Sequence edits in a nanobody directed at a hemerythrin-like protein

The target was a hemerythrin-like, metal-binding protein: MAFLKWSESLSVHVTEIDEQHQKLIQLINTLHDAMLEKKGKEVLGKILDELAAYTVYHFSTEEKYMEQCGYPGLAFHKKEHDTFVGKVESLIQDYQANKLGITIELMTFLKDWVSNHIQITDKKYSDTFNKNGII

The starting nanobody, numbered sequentially along its chain, was: EVQLVESGGGLVQPGGSLTLSCAASGFTFSTYVMAWYRQAPGKKRELVAGVHGENGTVYMDSVKGRFTISRDNAKNSVYLQMNSLRAEDTAVYYCAAIRLRNRSPPYWGQGTLVTVSS

Here is the predicted structure of the unmutated complex.
Amino acid sequence: MAFLKWSESLSVHVTEIDEQHQKLIQLINTLHDAMLEKKGKEVLGKILDELAAYTVYHFSTEEKYMEQCGYPGLAFHKKEHDTFVGKVESLIQDYQANKLGITIELMTFLKDWVSNHIQITDKKYSDTFNKNGII
Amino acid sequence: EVQLVESGGGLVQPGGSLTLSCAASGFTFSTYVMAWYRQAPGKKRELVAGVHGENGTVYMDSVKGRFTISRDNAKNSVYLQMNSLRAEDTAVYYCAAIRLRNRSPPYWGQGTLVTVSS
């Protein structure tokens, strides 16, 4: 069973964004599986950097559409994005400095944050995006 | 003033190779995700590849295994090595810089044309 499983309940009714969410979920699962298999520091560090790169790309895509649509929730949504990216950057820095390992507690935090963000915060833009032709 | 200057585009035959380069200035290069996007005629601009840190790379599925993104923080440069080029890779390629925190819209270069044609 995957650590974080895609289901239609996670859809935000925008095809491009649903595909990006599935890729983000895939990266989280890859990090989790590498942690369980006790992969080395270089392997886990590479996956963390890949997660950061994809996360920033994904959030930039969402924020672009929010701005194009005049979505009134952009400021709150962007602050959630910045908080998460800040935590990912801190994790990478601490991991590179040998100050922490990748633990199931950390993986659970990443899983819960992403799942809750999609189900609660992202879904709020669905109607606005669809009304503006972003489907 | 932020500048992203692409180079290396041109006309190439199918199966050929090109290396695109992007020289960056006006921002702290190491704190950005660097990316290549492309826009084919009549299509929307789409991500091709991105990189964070030394080795955190992401690729669109259709270029994985053929294209390699890399960055040189000392030269403030990002590169896209494109191998086994196909007609479907014909597009204007754009260098992009995406700030990790406090994101503004991405910075964009002016683009470099890649044409894959026999």

All structures and binding effects described here came from computation, and none was measured.

The first variant, L100K+N102R+R103L+S104L, altered the binder's CDR3. Leu100 had packed against target Val85 and Glu89, Asn102 had made a backbone hydrogen bond to Asp82, Arg103 had formed salt bridges with Glu63 and Asp82, and Ser104 had grazed Lys78. The substitutions greatly reduced predicted affinity. No reliable binding mode emerged, and no single edit could be blamed.

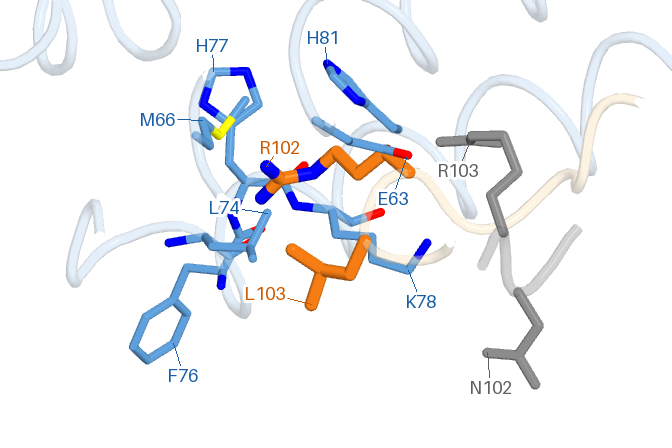
R103L and N102R on the parent pose, with old side chains gray, new ones orange and target residues, including Glu63 and Lys78, blue. Only one of the repeated predictions is pictured each time, with dashes for its possible hydrogen bonds; the description keeps to bonds found in a majority of the models.

H52N replaced a CDR2 histidine that lay against target Asp49, Ala52 and Ala53 and hydrogen-bonded to Glu89. With H52N in place, modelled binding was far weaker than for the parent sequence. The binder could not be placed confidently. Asparagine can still form hydrogen bonds, but it probably lacked the ring's reach and packing surface.

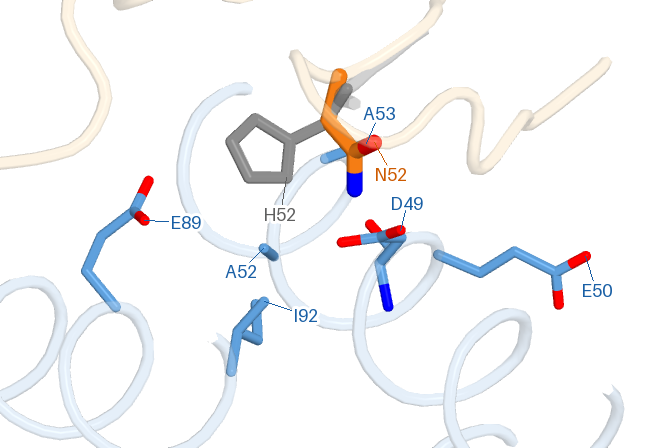
H52N on the parent pose, near target Asp49, Ala52, Ala53 and Glu89.

G56Y+T57I+L100Y+R101M spanned both loops. Binder Gly56 and Thr57 had brushed the target around Lys46 and Glu50, while Leu100 had met Val85 and Glu89, and Arg101 had met Gly86. The combination was likely a major setback. It gave no dependable complex; the added bulk may have prevented the loops from seating.

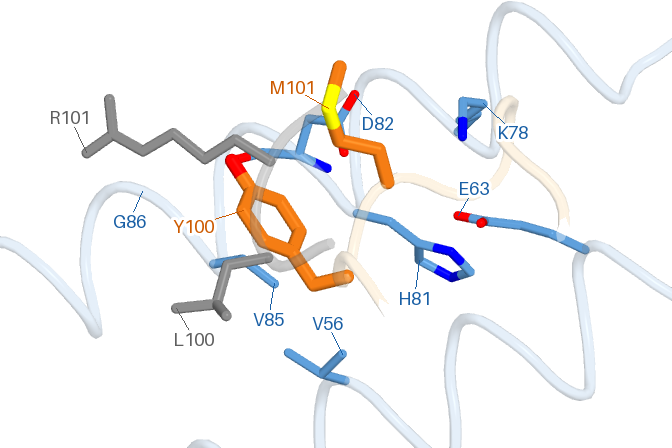
L100Y and R101M on the parent pose, near target Val56, Val85 and Gly86.

L100H changed only the leucine resting on target Val85 and Glu89. Carrying L100H, the binder was predicted to bind far worse than the parent sequence. Its position became uncertain, suggesting that a flat, polar ring suited the surface around Val85 less well than an aliphatic side chain.

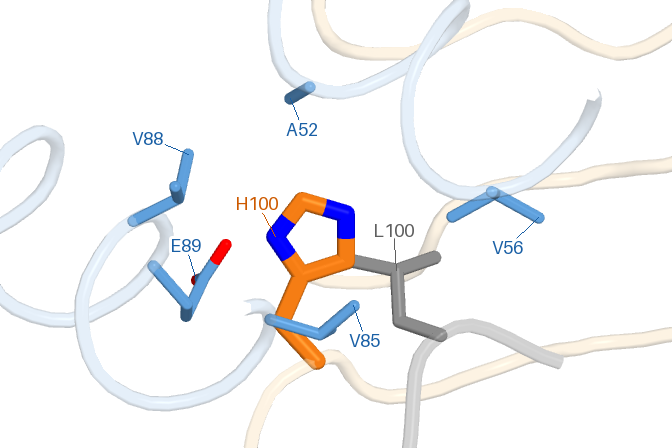
L100H beside target Val56, Val85, Val88 and Glu89.

I98V shortened a CDR3 residue in contact with target Val56. The substitution was neutral with respect to computed affinity and was not kept. Valine still reached Val56, and binder Arg103 gained contact with target Val85, so isoleucine's extra carbon appeared dispensable.

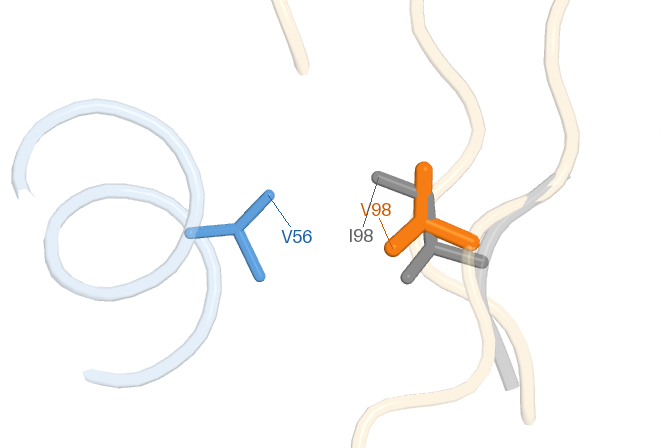
I98V beside target Val56, with the parent binder laid onto the new pose.

G56D added a side chain where the binder's glycine had skimmed target Lys46, Asp49, Glu50 and Ala53. With G56D in place, predicted binding was much weaker. No convincing complex was found. Crowding against the helix or loss of glycine's backbone freedom could have been responsible, perhaps worsened by repulsion from Asp49 and Glu50.

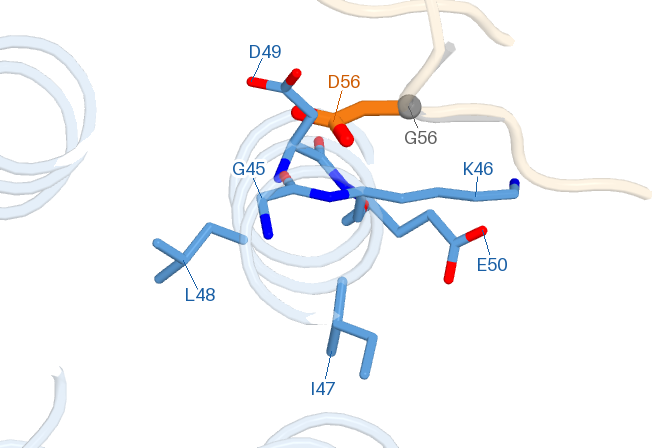
G56D on the parent pose, near target Lys46, Asp49 and Glu50.

H52V+T57Y+R101E+R103L replaced the histidine bonded to target Glu89, the threonine near Lys46 and Glu50, and the arginines that respectively touched Gly86 and paired with Glu63 and Asp82. This set was likely a severe setback. Without a trustworthy pose the cause remained open, although losing the ring and shifting toward negative charge beside an acidic surface were both plausible.

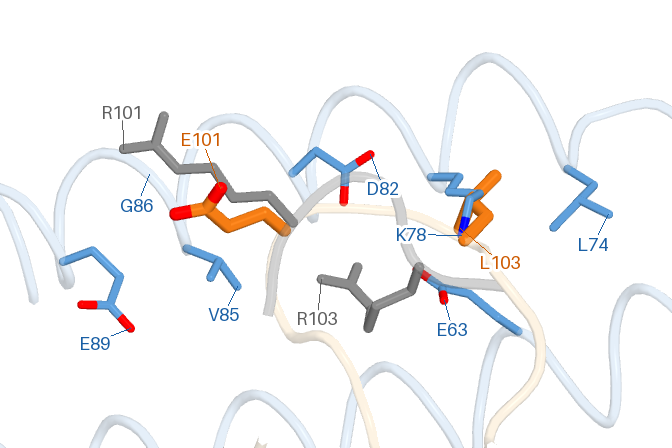
R103L and R101E on the parent pose, near target Glu63, Asp82, Gly86 and Glu89.

N55S trimmed a CDR2 asparagine that engaged target Lys46 through packing and a backbone hydrogen bond. Carrying N55S, the binder was expected to bind better, and this variant became the parent sequence. Serine only grazed Lys46. Framework Lys44 gained contact with target Gln68, while binder His52 and Arg101 lost packing against Asp49 and Gly86, respectively. The binder may have shifted, but these contacts did not clearly explain the gain.

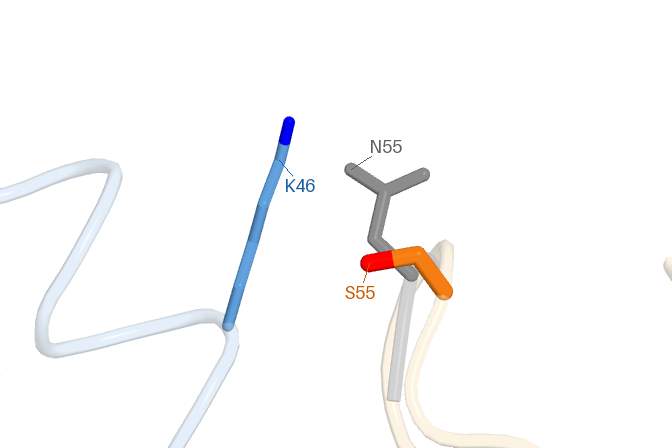
N55S beside target Lys46.

E54R reversed the charge of a CDR2 residue that scarcely reached target Asp49. The substitution sharply reduced predicted affinity. Arginine remained just as peripheral, but binder His52 lost its hydrogen bond to target Glu89 and Leu100 lost contact with Val56, while Arg101 gained a backbone hydrogen bond to Glu89. A seemingly complementary charge thus formed no salt bridge and may have unsettled other contacts.

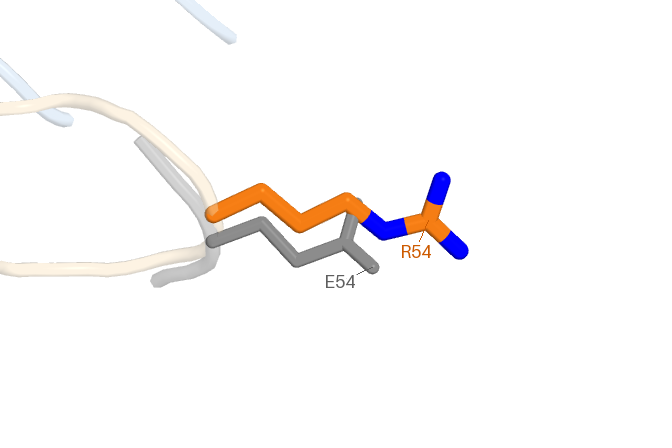
E54R, with no target residue near enough to be drawn.

G56Y, now made alone, replaced the glycine lying lightly over target Asp49, Glu50 and Ala53. With G56Y in place, computed binding was far weaker than for the parent sequence. As with aspartate, no reliable pose emerged, which pointed to limited space or backbone geometry more than to charge.

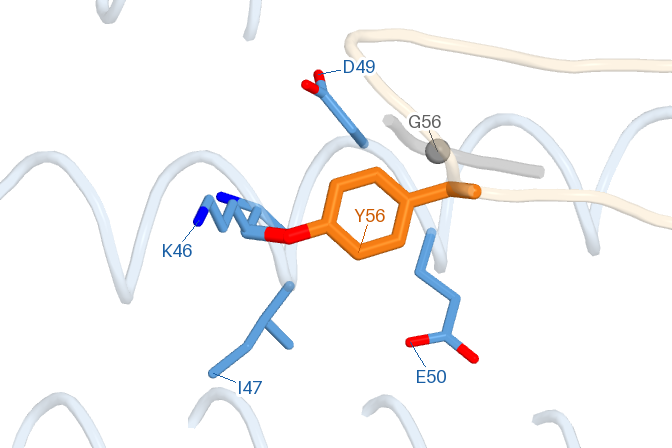
G56Y beside target Lys46, Ile47, Asp49 and Glu50.

V33L lengthened a CDR1 valine that, in the parent sequence, only just reached target Val56. The edit was likely a large improvement and was carried forward. Leucine packed against both Ala53 and Val56, while binder His52 exchanged a hydrogen bond to target Asp49 for packing and lost contact with Ile92. The longer side chain probably filled a gap over this nonpolar stretch of helix.

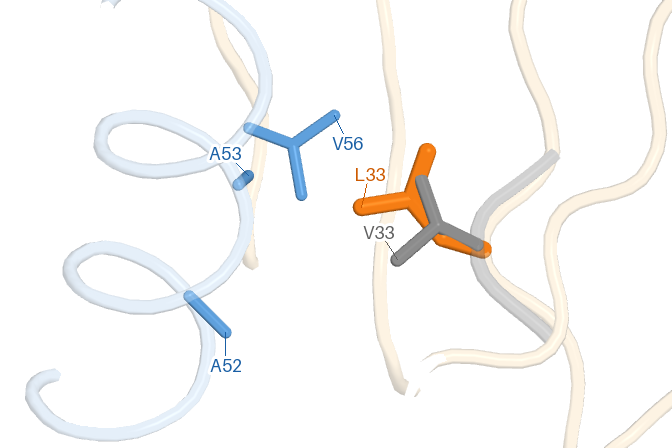
V33L beside target Ala52, Ala53 and Val56.

G53Y replaced another CDR2 glycine, one in marginal contact with target Asp49. Carrying G53Y, the binder was modelled as binding far worse than the parent sequence. Tyrosine lay against target Asp49, Ile92 and Gln96 and hydrogen-bonded to Glu89, so the contacts did not account for the loss. The loop may have needed a conformation that glycine adopts more easily.

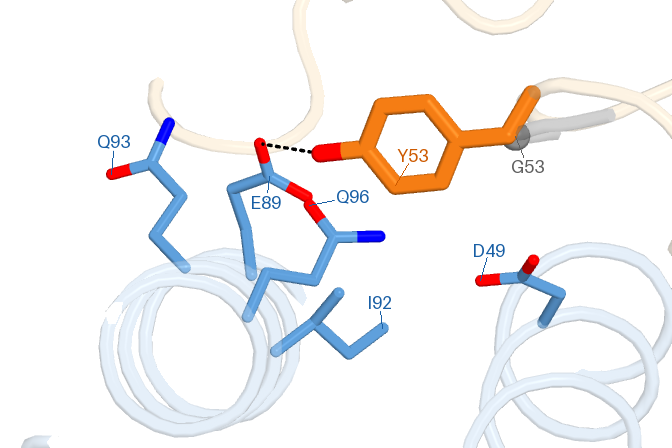
G53Y among target Asp49, Glu89, Ile92 and Gln96.

R101S removed a CDR3 arginine that by then rested on target Glu89 and Gln93. The substitution left predicted affinity about the same and was not adopted in this step. Serine merely brushed Gly86 and Glu89, implying that the arginine's contacts had offered little net benefit.

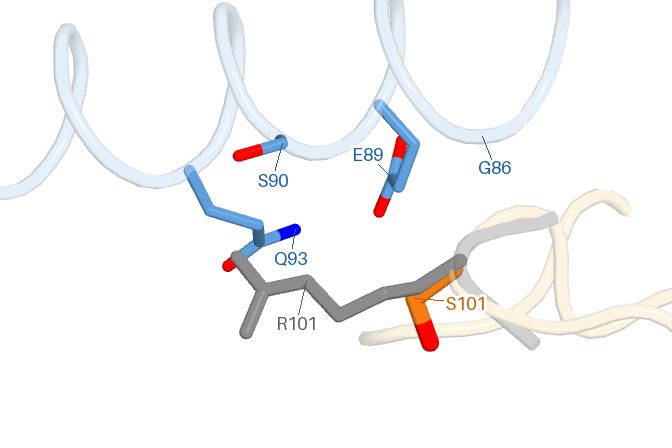
R101S beside target Gly86, Glu89, Ser90 and Gln93.

H52Y+V58A+R101S+R103P combined that edit with changes in both loops. Binder His52 had touched target Asp49 and Ala52 and bonded to Glu89, Val58 had covered Ala53, Tyr54 and Tyr57, and Arg103 had paired with Asp82 close to the like-charged Lys78. With these edits in place, predicted binding was stronger, and the variant became the parent sequence. Tyr52 packed against target Asp49, Ala52 and Ile92 without the Glu89 bond, Ala58 kept valine's partners, and Ser101 made little contact. Pro103 settled on target Asp82 and Val85, and binder Ser104 gained hydrogen bonds to Lys78 and Asp82, although Leu100 lost contact with Val56. A larger ring, a stiffer CDR3 and less repulsion from Lys78 might each have helped, but none was isolated.

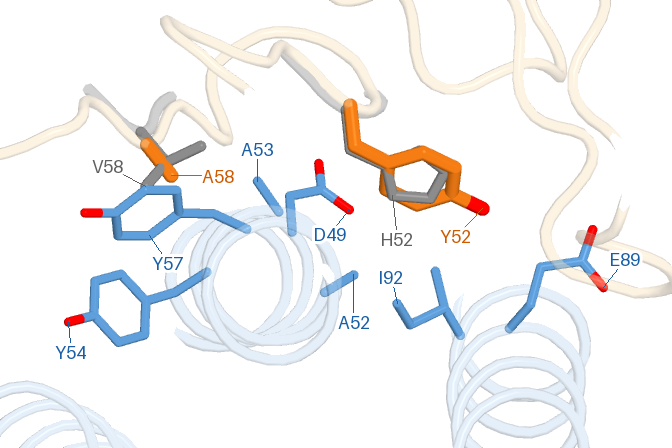
H52Y and V58A near target Asp49, Ala52, Ala53, Tyr54, Tyr57 and Ile92.

G56A+N102D+P103R+S104Y changed the glycine skimming target Asp49, Glu50 and Ala53, an asparagine with no steady partner, the proline on Asp82 and Val85, and the serine bonded to Lys78 and Asp82. The combination was likely a setback and was not retained. Ala56 packed against target Asp49 and Glu50, and Asp102 stayed unengaged. Arg103 formed salt bridges with Glu63 and Asp82 but again approached Lys78, against which Tyr104 packed. Loss of the Ser104 hydrogen bonds and of a backbone bond from binder Leu100 to target Gly86 may have outweighed these gains and new bonds from Ser101 to Glu89. Replacing Gly56 could also have contributed.

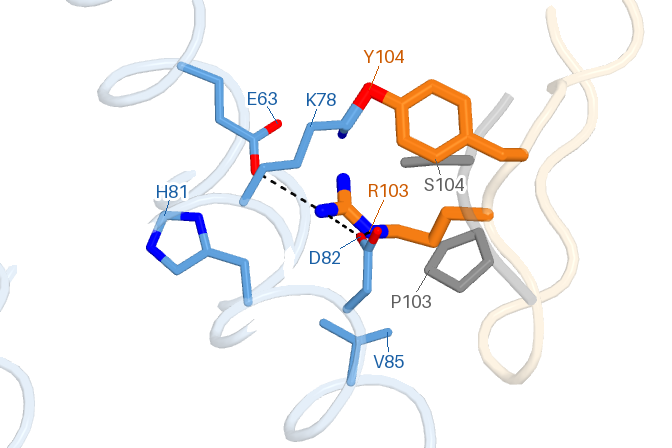
P103R and S104Y near target Glu63, Lys78, Asp82 and Val85.

The best design, predicted to bind far better than the start, carried V33L+H52Y+N55S+V58A+R101S+R103P: EVQLVESGGGLVQPGGSLTLSCAASGFTFSTYLMAWYRQAPGKKRELVAGVYGESGTAYMDSVKGRFTISRDNAKNSVYLQMNSLRAEDTAVYYCAAIRLSNPSPPYWGQGTLVTVSS

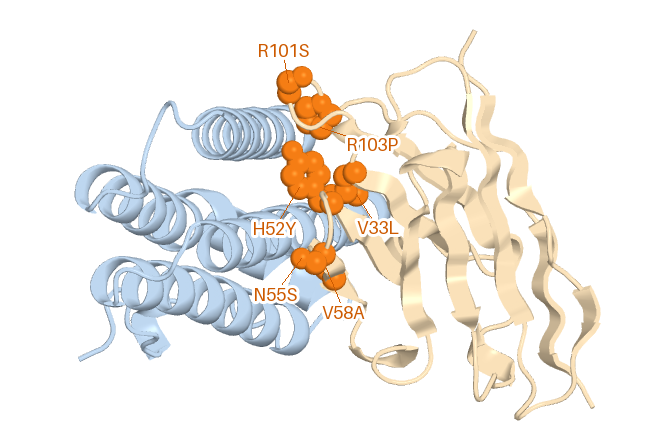
The final complex, with the target pale blue, the binder pale orange and side chains differing from the start as orange spheres.

Overall, the predictions favored close nonpolar packing on the target's helices: leucine at binder position 33 over Ala53 and Val56, an aromatic ring at 52 against Asp49, Ala52 and Ile92, a small hydrophobic residue at 58 beside Tyr54 and Tyr57, and leucine at 100 on Val85 and Glu89. They also favored serine at 55 and, within a combined change, Pro103 beside a Ser104 that hydrogen-bonded to target Lys78 and Asp82. The unedited framework extended the interface, with Leu47 and Met60 on target Tyr57, Lys44 on Glu67 and Gln68, and Glu46 paired with Lys64. Binder positions 98 and 101 tolerated smaller residues. The predictions disfavored replacing the binder's Gly53 or Gly56, and placing asparagine at 52, arginine at 54 or histidine at 100; extra contacts or complementary charge alone did not ensure better modelled binding.